# Mutating an antibody Fv against an Actinomadura Rieske protein

The starting design is an antibody Fv of 227 residues, modelled against a Rieske (2Fe-2S) protein from Actinomadura.

Starting design: VH: QVQLVQSGAEVKKPGASVKVSCKAFGYTFTKHLIHWVRQAPGQGLEWVGWIFPMFGITRYAQKFQGRVTMTRDTSISTAYMELSRLRSDDTAVYYCARLPDITRGYLDSWGQGTMVTVSS VL: DIQMTQSPSSVSASVGDRVTIACQASQYLFSLVNWYQQRPGKAPQLLIYKAKKLQSGVPSRFSGSGSGTDFTLTINSLQPEDFATYYCQQYVSDAATFGGGTKLEIK

Target, possibly one domain of the protein: MTRLEGIRERLSEDPVVRVETAHGPYVVRLVGGRPVVHHALCPHRGGPLEDAYQVGGLLICAWHRSTFRARDGRTVHGPACSGLPVVPARFDGPDLVVDWPEEPSDATGA

Computed backbone of the complex, before any changes:
Amino acid sequence: MTRLEGIRERLSEDPVVRVETAHGPYVVRLVGGRPVVHHALCPHRGGPLEDAYQVGGLLICAWHRSTFRARDGRTVHGPACSGLPVVPARFDGPDLVVDWPEEPSDATGA
Amino acid sequence: QVQLVQSGAEVKKPGASVKVSCKAFGYTFTKHLIHWVRQAPGQGLEWVGWIFPMFGITRYAQKFQGRVTMTRDTSISTAYMELSRLRSDDTAVYYCARLPDITRGYLDSWGQGTMVTVSS
Amino acid sequence: DIQMTQSPSSVSASVGDRVTIACQASQYLFSLVNWYQQRPGKAPQLLIYKAKKLQSGVPSRFSGSGSGTDFTLTINSLQPEDFATYYCQQYVSDAATFGGGTKLEIK
């Protein structure tokens, strides 16, 4: 679990916020007033998704128009073949708590 | 300069349909939403819906669902709004407007408006 | 859908008065509300974005406040050019939902 400090205030200034985490670059954006945390790079060719069009619950990569459902990252329209990683998150006061998938680096194969 | 130019005024009978055009100038048409907003005489602004021209994706206000269709022709940078089964309370000025900046969410360029009059 | 309730629907005031217009949302909006001024026969023009930030060229007598569900536009020293209709607008969703408007008339 990771605590991203002050995200509520940042989202009030800019509803799309890029963050650097131990798990790589991510974007926090509002989708229908709820926070969604997704990978910052399009799975097709790494297009920066803080610049994506957010339209009707969709995210459309500006590079090659790969299209994902914003709430869960499912691919709606290629060329991307895989979905956009979305990570569960919730507000805790002014902060956003992000629940990274458990993939402990202390496992022997890590 | 960004400019939106709409088709001329229409007079329609109840039960008919109207199709209003909105031609865009001065920017890349496919990159920005076009919203449609109407204003009945002496009344407030009422959001009708939007179209994203790149893919033709639309969203309509619930009040208009089933009666409105928004389309576009990207080859001539033109958006369209068609409203069917017209009734007298559809009499309004219909505006198209551009949403340039999702982070600030304001409509920065408005067409001149198209008066649609529905009367017997 | 998000509903925006604006009050009062009209107000009469004199030059120099302080006028306050309220906007209430059916849902939490953070500070993602814009305010527009519309003169008769004209398209609306932006006054305030993000609840309280003045658009360039807007006189300092205009101010916005609020967050969450309750938002306010204030004109602190009303001028003759300020009578118009004022609209709040949310942008938490991708709909451009407006309040019902407040018509400001000079006595």
């Amino acid at each position: 679990m990771t605590r991203l400090e002050g995200i509520r205030e940042r989202l009030s200034e800019d509803p799309v916020v890029r963050v650097e985490t131990a798990h790589g670059p991510y974007v926090v954006r509002l989708v229908g007033g709820r926070p969604v945390v997704h990978h910052a790079l399009c799975p097709h060719r790494g297009g920066p998704l803080e610049d994506a069009y957010q339209v009707g619950g969709l995210l459309i990569c500006a590079w090659h128009r790969s299209t994902f459902r914003a709430r869960d990252g499912r691919t709606v329209h290629g060329p991307a073949c895989s979905g956009l990683p979305v990570v569960p998150a919730r507000f805790d006061g002014p902060d956003l708590v992000v629940d990274w998938p458990e993939e402990p680096s202390d496992a022997t194969g890590a | 300069q960004v400019q939106l130019v709409q088709s001329g005024a229409e007079v329609k009978k109840p039960g008919a349909s109207v199709k209003v055009s909105c031609k865009a100038f001065g920017y890349t048409f496919t990159k920005h939403l076009i919203h449609w907003v109407r204003q009945a005489p002496g009344q407030g602004l009422e959001w009708v819906g939007w179209i994203f021209p790149m893919f033709g994706i639309t969203r309509y206000a619930q009040k208009f669902q089933g009666r409105v269709t928004m389309t576009r022709d990207t080859s001539i940078s033109t958006a369209y709004m068609e409203l069917s089964r017209l009734r007298s309370d559809d009499t309004a000025v219909y505006y198209c407007a551009r949403l340039p900046d999702i982070t600030r969410g304001y409509l920065d360029s408005w067409g001149q408006g198209t008066m649609v009059t529905v009367s017997s | 859908d998000i509903q925006m309730t604006q009050s009062p629907s009209s107000v009469s005031a004199s030059v120099g008065d302080r006028v306050t217009i309220a906007c209430q949302a059916s849902q939490y909006l953070f500070s993602l509300v814009n305010w527009y001024q519309q003169r008769p026969g004209k398209a609306p023009q932006l006054l305030i974005y993000k609840a309280k930030k003045l658009q360039s060229g807007v006189p300092s007598r205009f101010s916005g406040s609020g967050s969450g569900t309750d938002f306010t536009l204030t004109i602190n020293s009303l001028q003759p050019e300020d009578f118009a209709t004022y609209y709040c607008q949310q942008y938490v969703s991708d709909a451009a939902t407006f309040g019902g408007g407040t018509k400001l008339e000079i006595k």

All structures and binding effects here are inferred by computation, not observed. Residues are numbered sequentially along each chain, and binder residues are marked heavy or light.

In CDR-H2, heavy W50, F52, M54 and F55 cover a patch formed by target Y53, V55, G56, I60 and R65. CDR-H3 reaches target Q54 and P15. Light F30 lies between a target helix and neighboring strands, light K50 and K53 meet target E13, and light D94 hydrogen-bonds to the backbone of target G56.

Each round mutates the running best, initially the starting design.

## Round 1: light V92->S

Light V92, in CDR-L3, grazes target loop residues G32 and G33. What happens with serine?

Result: Computed binding goes down, and valine stays. The model cannot place the variant reliably. A smaller, polar side chain probably gives up what little nonpolar contact valine makes.

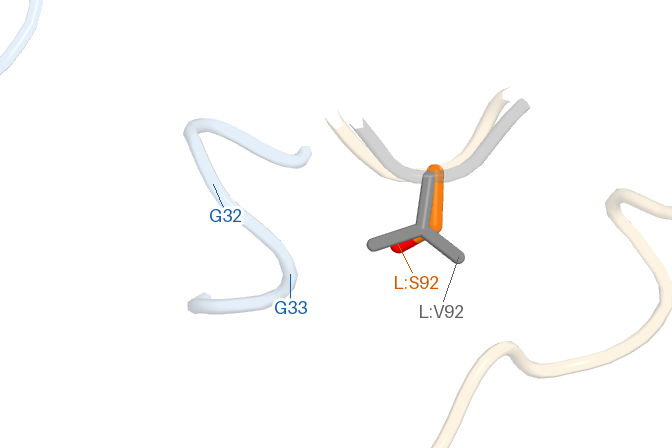
Light V92->S beside target G32 and G33, with the old side chain gray, the new one orange and target residues blue. Throughout, dashed lines are the polar contacts of just the one model drawn; the discussion ignores those that don't recur across predictions.

## Round 2: light Y28->F and S31->H

In CDR-L1, light Y28 brushes target R8, and light S31 brushes target S12. How do phenylalanine and histidine fare together?

Result: The variant is expected to be a weaker binder and is dropped. It has no dependable pose. Histidine may crowd the target helix, but the two mutations' effects cannot be separated.

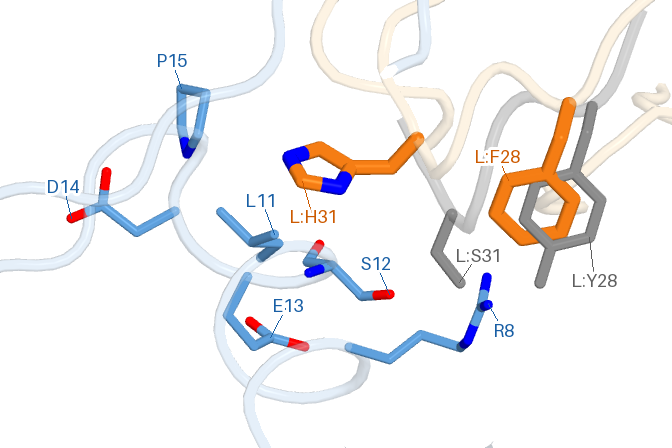
Light Y28->F and S31->H near target R8, S12 and E13.

## Round 3: heavy F52->Y

Heavy F52 rests against target Y53, V55 and I60. What does adding a hydroxyl do?

Result: Computed binding is about level, and the running best is unchanged. Tyrosine keeps target V55 and I60 but leaves Y53. Heavy M54 also loses target Y53 and heavy F55 loses target R65, while light L32 gains target P15. The retained ring may preserve the essential packing.

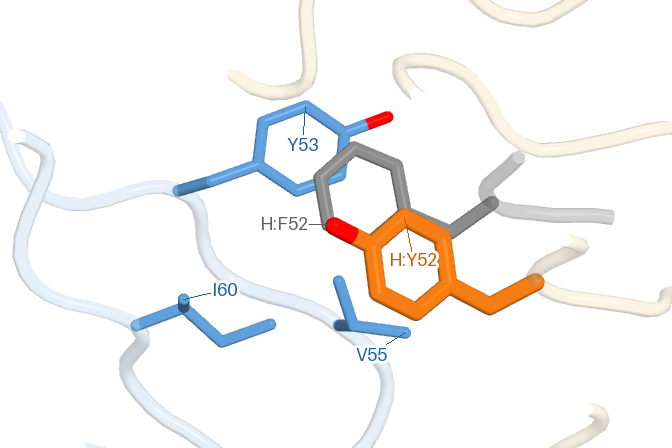
Heavy F52->Y with target Y53, V55 and I60.

## Round 4: heavy F52->Y and light V92->T

Heavy F52 covers target Y53, V55 and I60, while light V92 skims target G32 and G33. What if both positions carry a hydroxyl?

Result: The pair is predicted to diminish binding and is not kept. Its placement is uncertain. Since tyrosine alone changes little, the polar threonine is the likelier cause, though the two could interact.

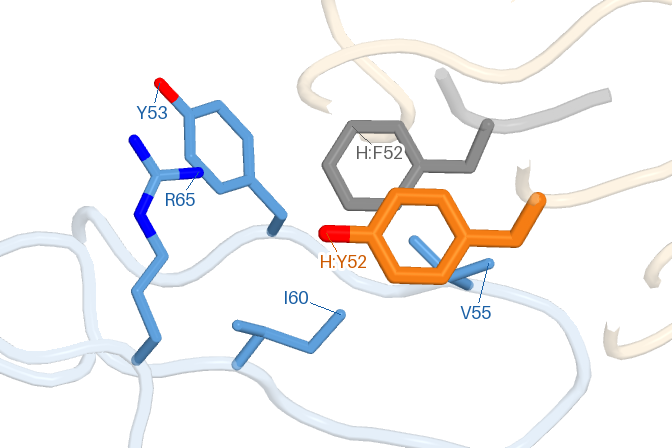
Heavy F52->Y among target Y53, V55, I60 and R65.

## Round 5: heavy F52->V

How does valine compare with the ring of heavy F52, which spans target Y53, V55 and I60?

Result: By the model, this variant is less likely to bind, so phenylalanine remains. No reliable pose emerges. Valine is hydrophobic too, but probably too short to cover this patch.

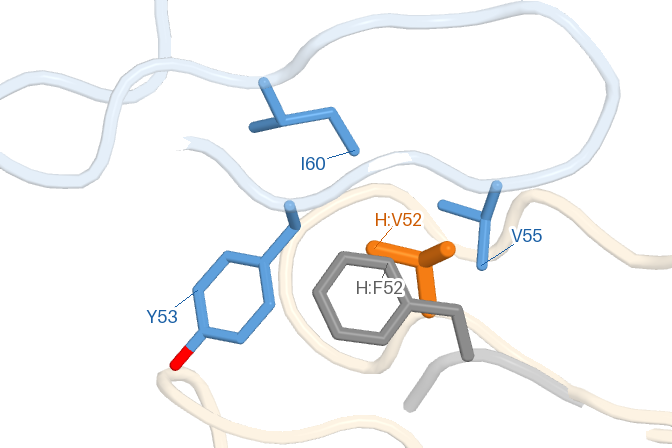
Heavy F52->V facing target Y53, V55 and I60.

## Round 6: light V92->I

Light V92 only just reaches target G32 and G33. What comes of isoleucine, one carbon larger?

Result: The mutation is predicted to stabilize the complex and enters the running best. Light I92 settles against target G33. Glycine leaves the backbone exposed, and the extra reach likely lets a nonpolar group lie against it.

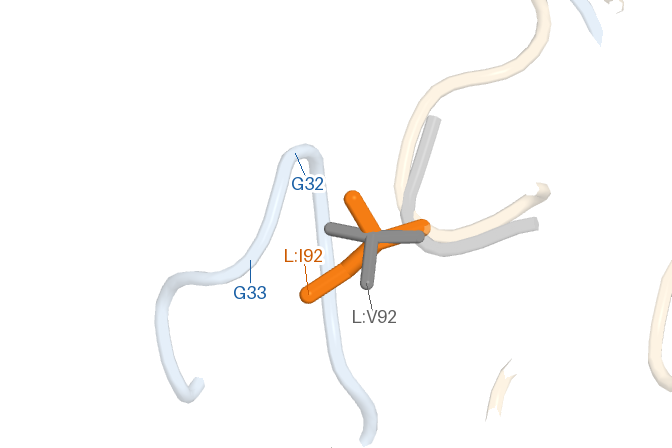
Light V92->I next to target G32 and G33.

## Round 7: heavy I102->P

Heavy I102, in CDR-H3, leans on target Q54. What does proline do here?

Result: Computed binding goes up, and proline is carried forward. It makes only glancing contact with target Q54, so contacts do not explain the gain. Its ring may favor a suitable loop shape.

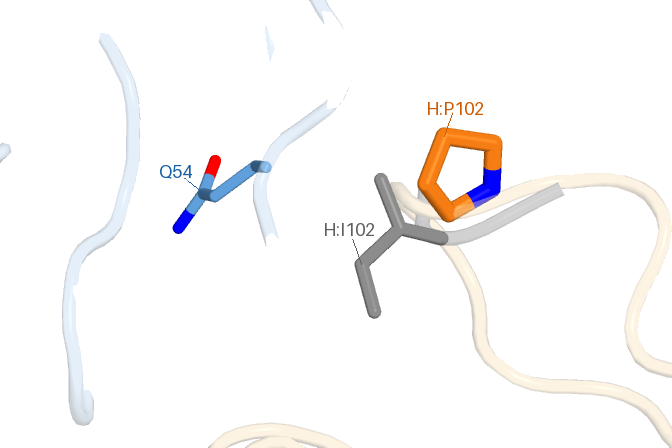
Heavy I102->P beside target Q54.

## Round 8: light F30->R

Light F30 now sits among target R8, L11, S12, L30 and F91. How does arginine fare there?

Result: This is expected to be a much weaker binder, and it is set aside. The model finds no trustworthy arrangement. Arginine would bring a positive charge into a largely hydrophobic site, close to the like charge of target R8.

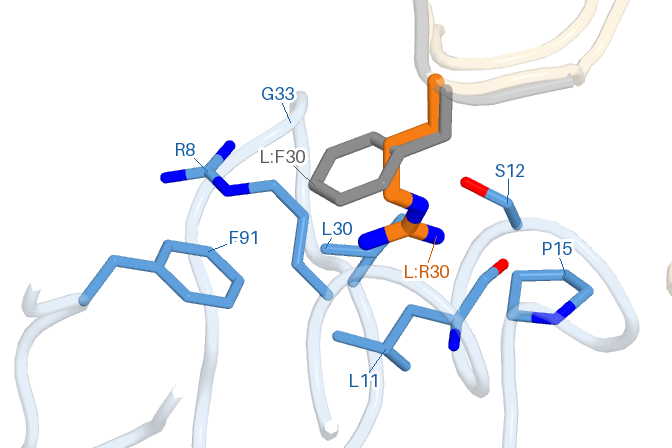
Light F30->R overlaid on the earlier design's pose, with target R8, L11, L30 and F91.

## Round 9: heavy F55->D

Heavy F55 lies against target I60 and R65. What follows from an acidic side chain?

Result: Aspartate is predicted to destabilize the complex and is not retained. It leaves both partners and merely grazes target H77. Heavy F52 also loses its packing with target Y53, as does light S31 with target S12. The likely cost is hydrophobic cover on target I60, with no salt bridge to R65 in return.

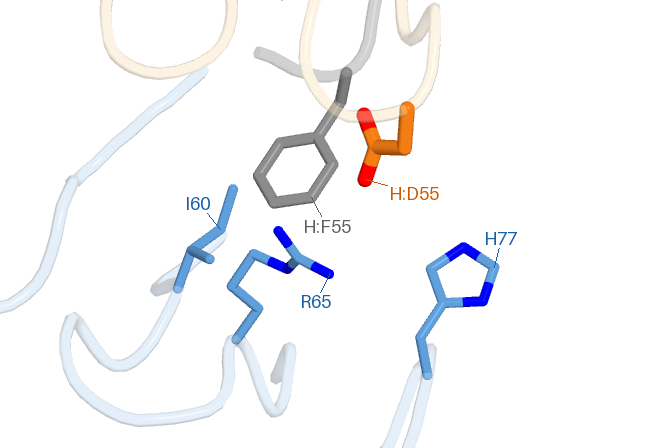
Heavy F55->D with target I60, R65 and H77.

## Round 10: light K52->V

In the running best, light K52 of CDR-L2 forms a salt bridge with target E13. What happens with valine?

Result: Computed binding goes down sharply, so lysine stays. The variant's pose is unresolved. Valine cannot pair with glutamate, which suggests that positive charge matters beside this helix.

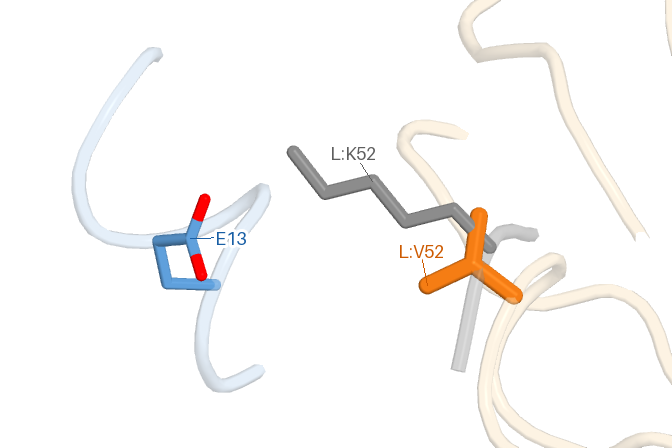
Light K52->V near target E13.

## Round 11: light F30->I

Light F30 contacts target R8, L11, S12, L30 and F91. How does a branched hydrophobic residue compare?

Result: The model rates the variant far less likely to bind, and phenylalanine is kept. No convincing pose is found. With both arginine and isoleucine faring badly, the site appears to need the size or flat shape of the ring.

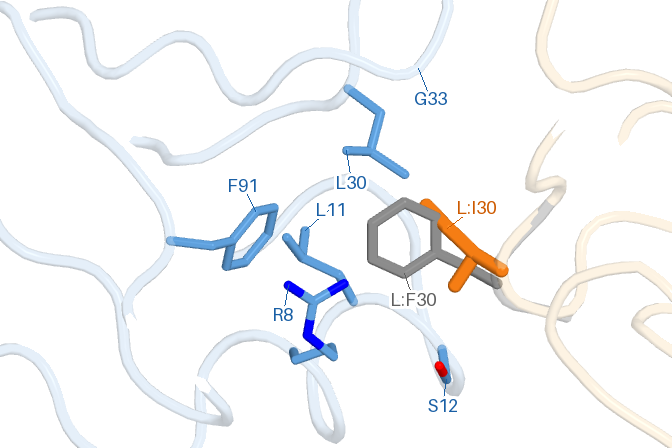
Light F30->I overlaid on the earlier design's pose, with target L11, S12, L30 and F91.

## Round 12: light I92->L

Light I92 rests on target G33. What does its isomer leucine do?

Result: Leucine is predicted to diminish binding greatly and is discarded. The model cannot settle on a placement. The two residues match in size, so the position of the branch probably governs the fit.

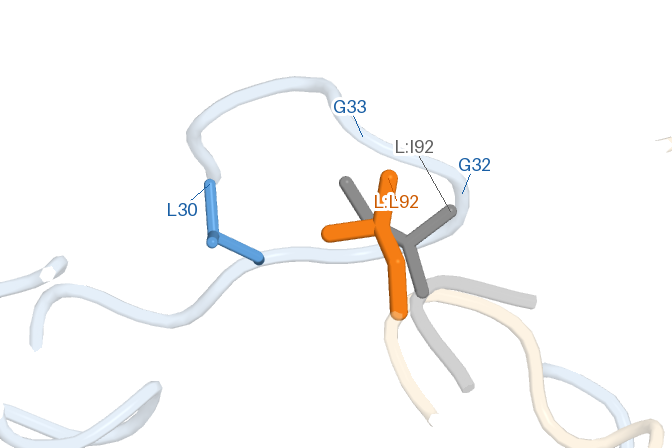
Light I92->L with target L30, G32 and G33.

## Round 13: light S31->Y

Light S31 sits against target S12. What if it becomes tyrosine?

Result: A far weaker binder is expected, and the running best stands. Without a reliable pose the cause is uncertain, but a large ring may not fit so close to the helix.

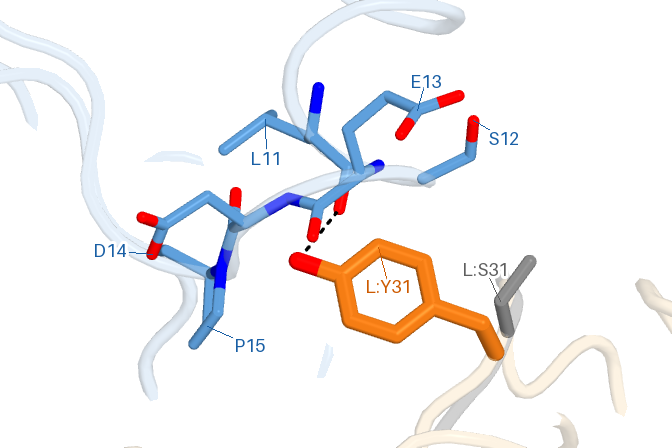
Light S31->Y alongside target residues L11 to P15.

## Round 14: heavy P102->T

Heavy P102 makes faint contact with target Q54. How does threonine compare?

Result: Threonine is predicted to boost binding and replaces proline in the running best. It hydrogen-bonds to the backbone of target Q54 and presses against V55. With both a hydroxyl and a methyl group, it seems to suit this strand in a way that isoleucine and proline cannot.

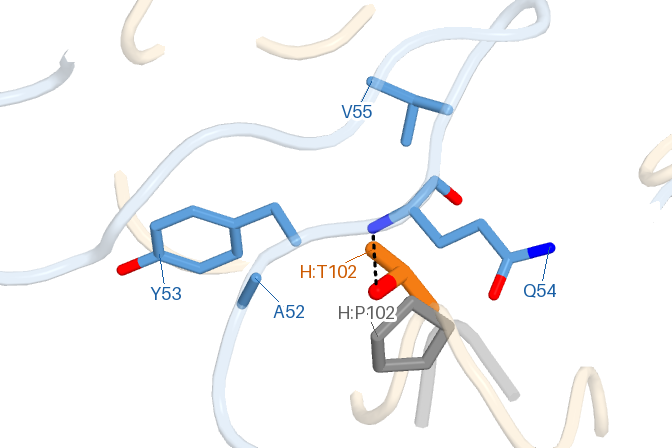
Heavy P102->T beside target A52, Y53, Q54 and V55.

## Round 15: light S31->L

Light S31 now touches target S12 and hydrogen-bonds to its backbone. What does leucine change?

Result: Computed binding goes down, and serine remains. Leucine still meets target S12, but the hydrogen bond is gone. Taken with the tyrosine variant, this suggests a preference for a small polar residue.

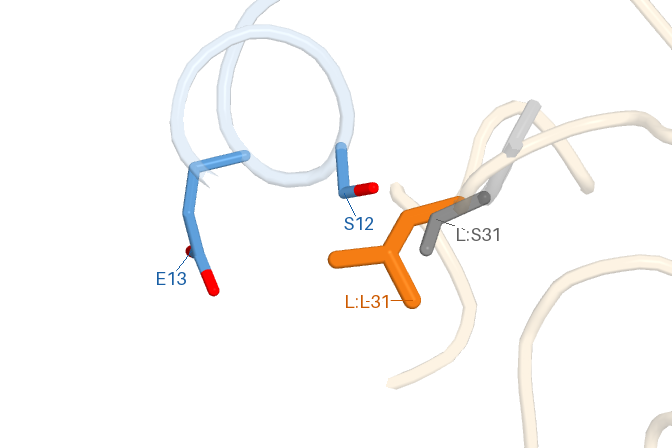
Light S31->L near target S12 and E13.

## Round 16: heavy H32->Y and light I92->V

Heavy H32, in CDR-H1, has no consistent contact with the target, while light I92 lies on target G33. What do tyrosine and valine do together?

Result: They are predicted to destabilize the complex severely, and neither is kept. Heavy Y32 also lacks a steady partner, light V92 only skims target G32 and G33, and heavy T102 loses target V55. Round 6 suggests that valine contributes, but an indirect effect of tyrosine cannot be excluded.

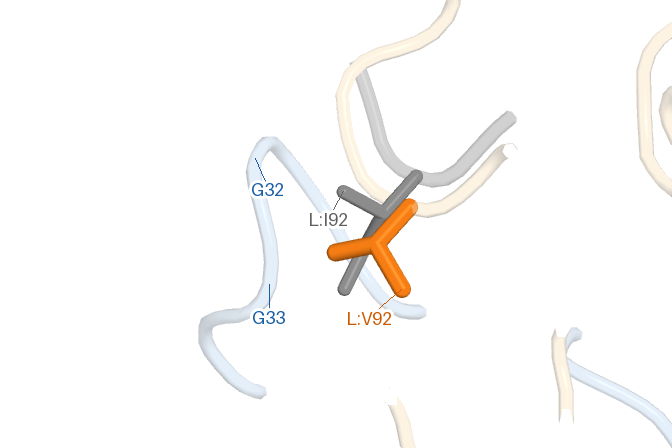
Light I92->V facing target G32 and G33.

## Round 17: heavy F55->L and R104->N

Heavy F55 covers target I60 and R65, and heavy R104 in CDR-H3 forms a salt bridge with target D14. How do leucine and asparagine fare?

Result: The variant is expected to be a stronger binder and becomes the running best. Heavy L55 keeps only target I60, and heavy N104 trades the salt bridge for contact with target P15. Heavy F52 picks up target I60 and heavy T102 gains target Y53, while heavy L33 loses target V55. Smaller side chains may let the loops seat more closely, though neither mutation can be credited alone.

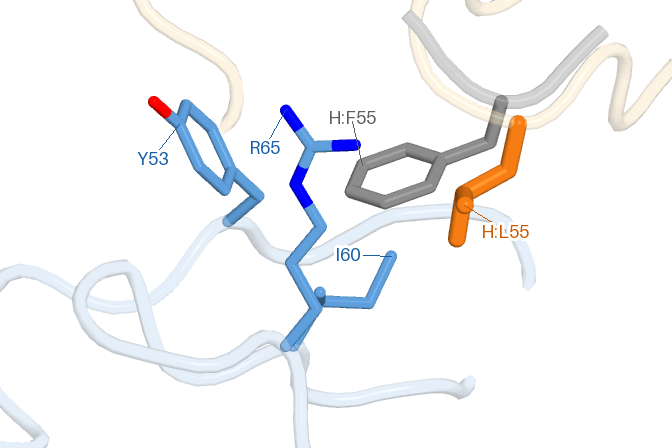
Heavy F55->L with target Y53, I60 and R65.

## The overall best

The round 17 design ranks highest and, by the model, is far more likely to bind than the start. It carries heavy F55->L, I102->T and R104->N together with light V92->I, and its interface is predicted with confidence.

Final design: VH: QVQLVQSGAEVKKPGASVKVSCKAFGYTFTKHLIHWVRQAPGQGLEWVGWIFPMLGITRYAQKFQGRVTMTRDTSISTAYMELSRLRSDDTAVYYCARLPDTTNGYLDSWGQGTMVTVSS VL: DIQMTQSPSSVSASVGDRVTIACQASQYLFSLVNWYQQRPGKAPQLLIYKAKKLQSGVPSRFSGSGSGTDFTLTINSLQPEDFATYYCQQYISDAATFGGGTKLEIK

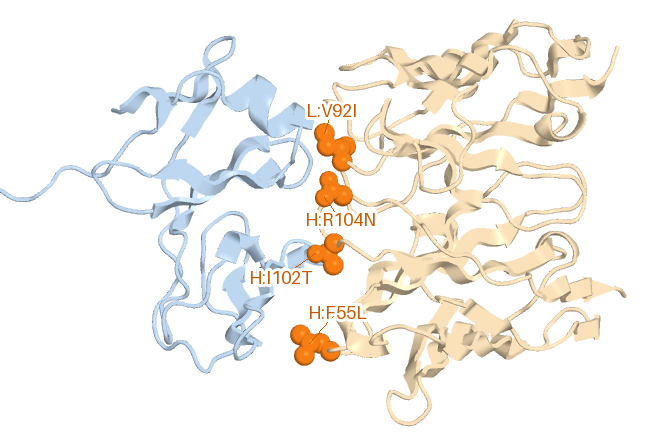
The whole final complex, with the target pale blue, the binder pale orange and side chains that differ from the start as orange spheres.

## What does this target want from a binder?

Over target Y53, V55 and I60, the predictions favor hydrophobic cover. That means an aromatic ring at heavy 52 and a nonpolar residue at heavy 55, where leucine is tried only alongside heavy N104. At heavy 102 they favor threonine, which combines packing with a hydrogen bond to the backbone of target Q54. Heavy W50 and M54 and light D94 also contact this region, but are never varied.

Along the target helix, the predictions favor phenylalanine at light 30, a small hydrogen-bonding serine at light 31, and lysine at light 52 near target E13, although that salt bridge is not among the final modelled contacts. Against target G33, isoleucine is the preferred shape at light 92.

The predictions argue against removing the ring at light 30 or heavy 52, adding bulk at light 31, placing aspartate at heavy 55 or valine at light 52, and using a polar, shorter or differently branched side chain at light 92.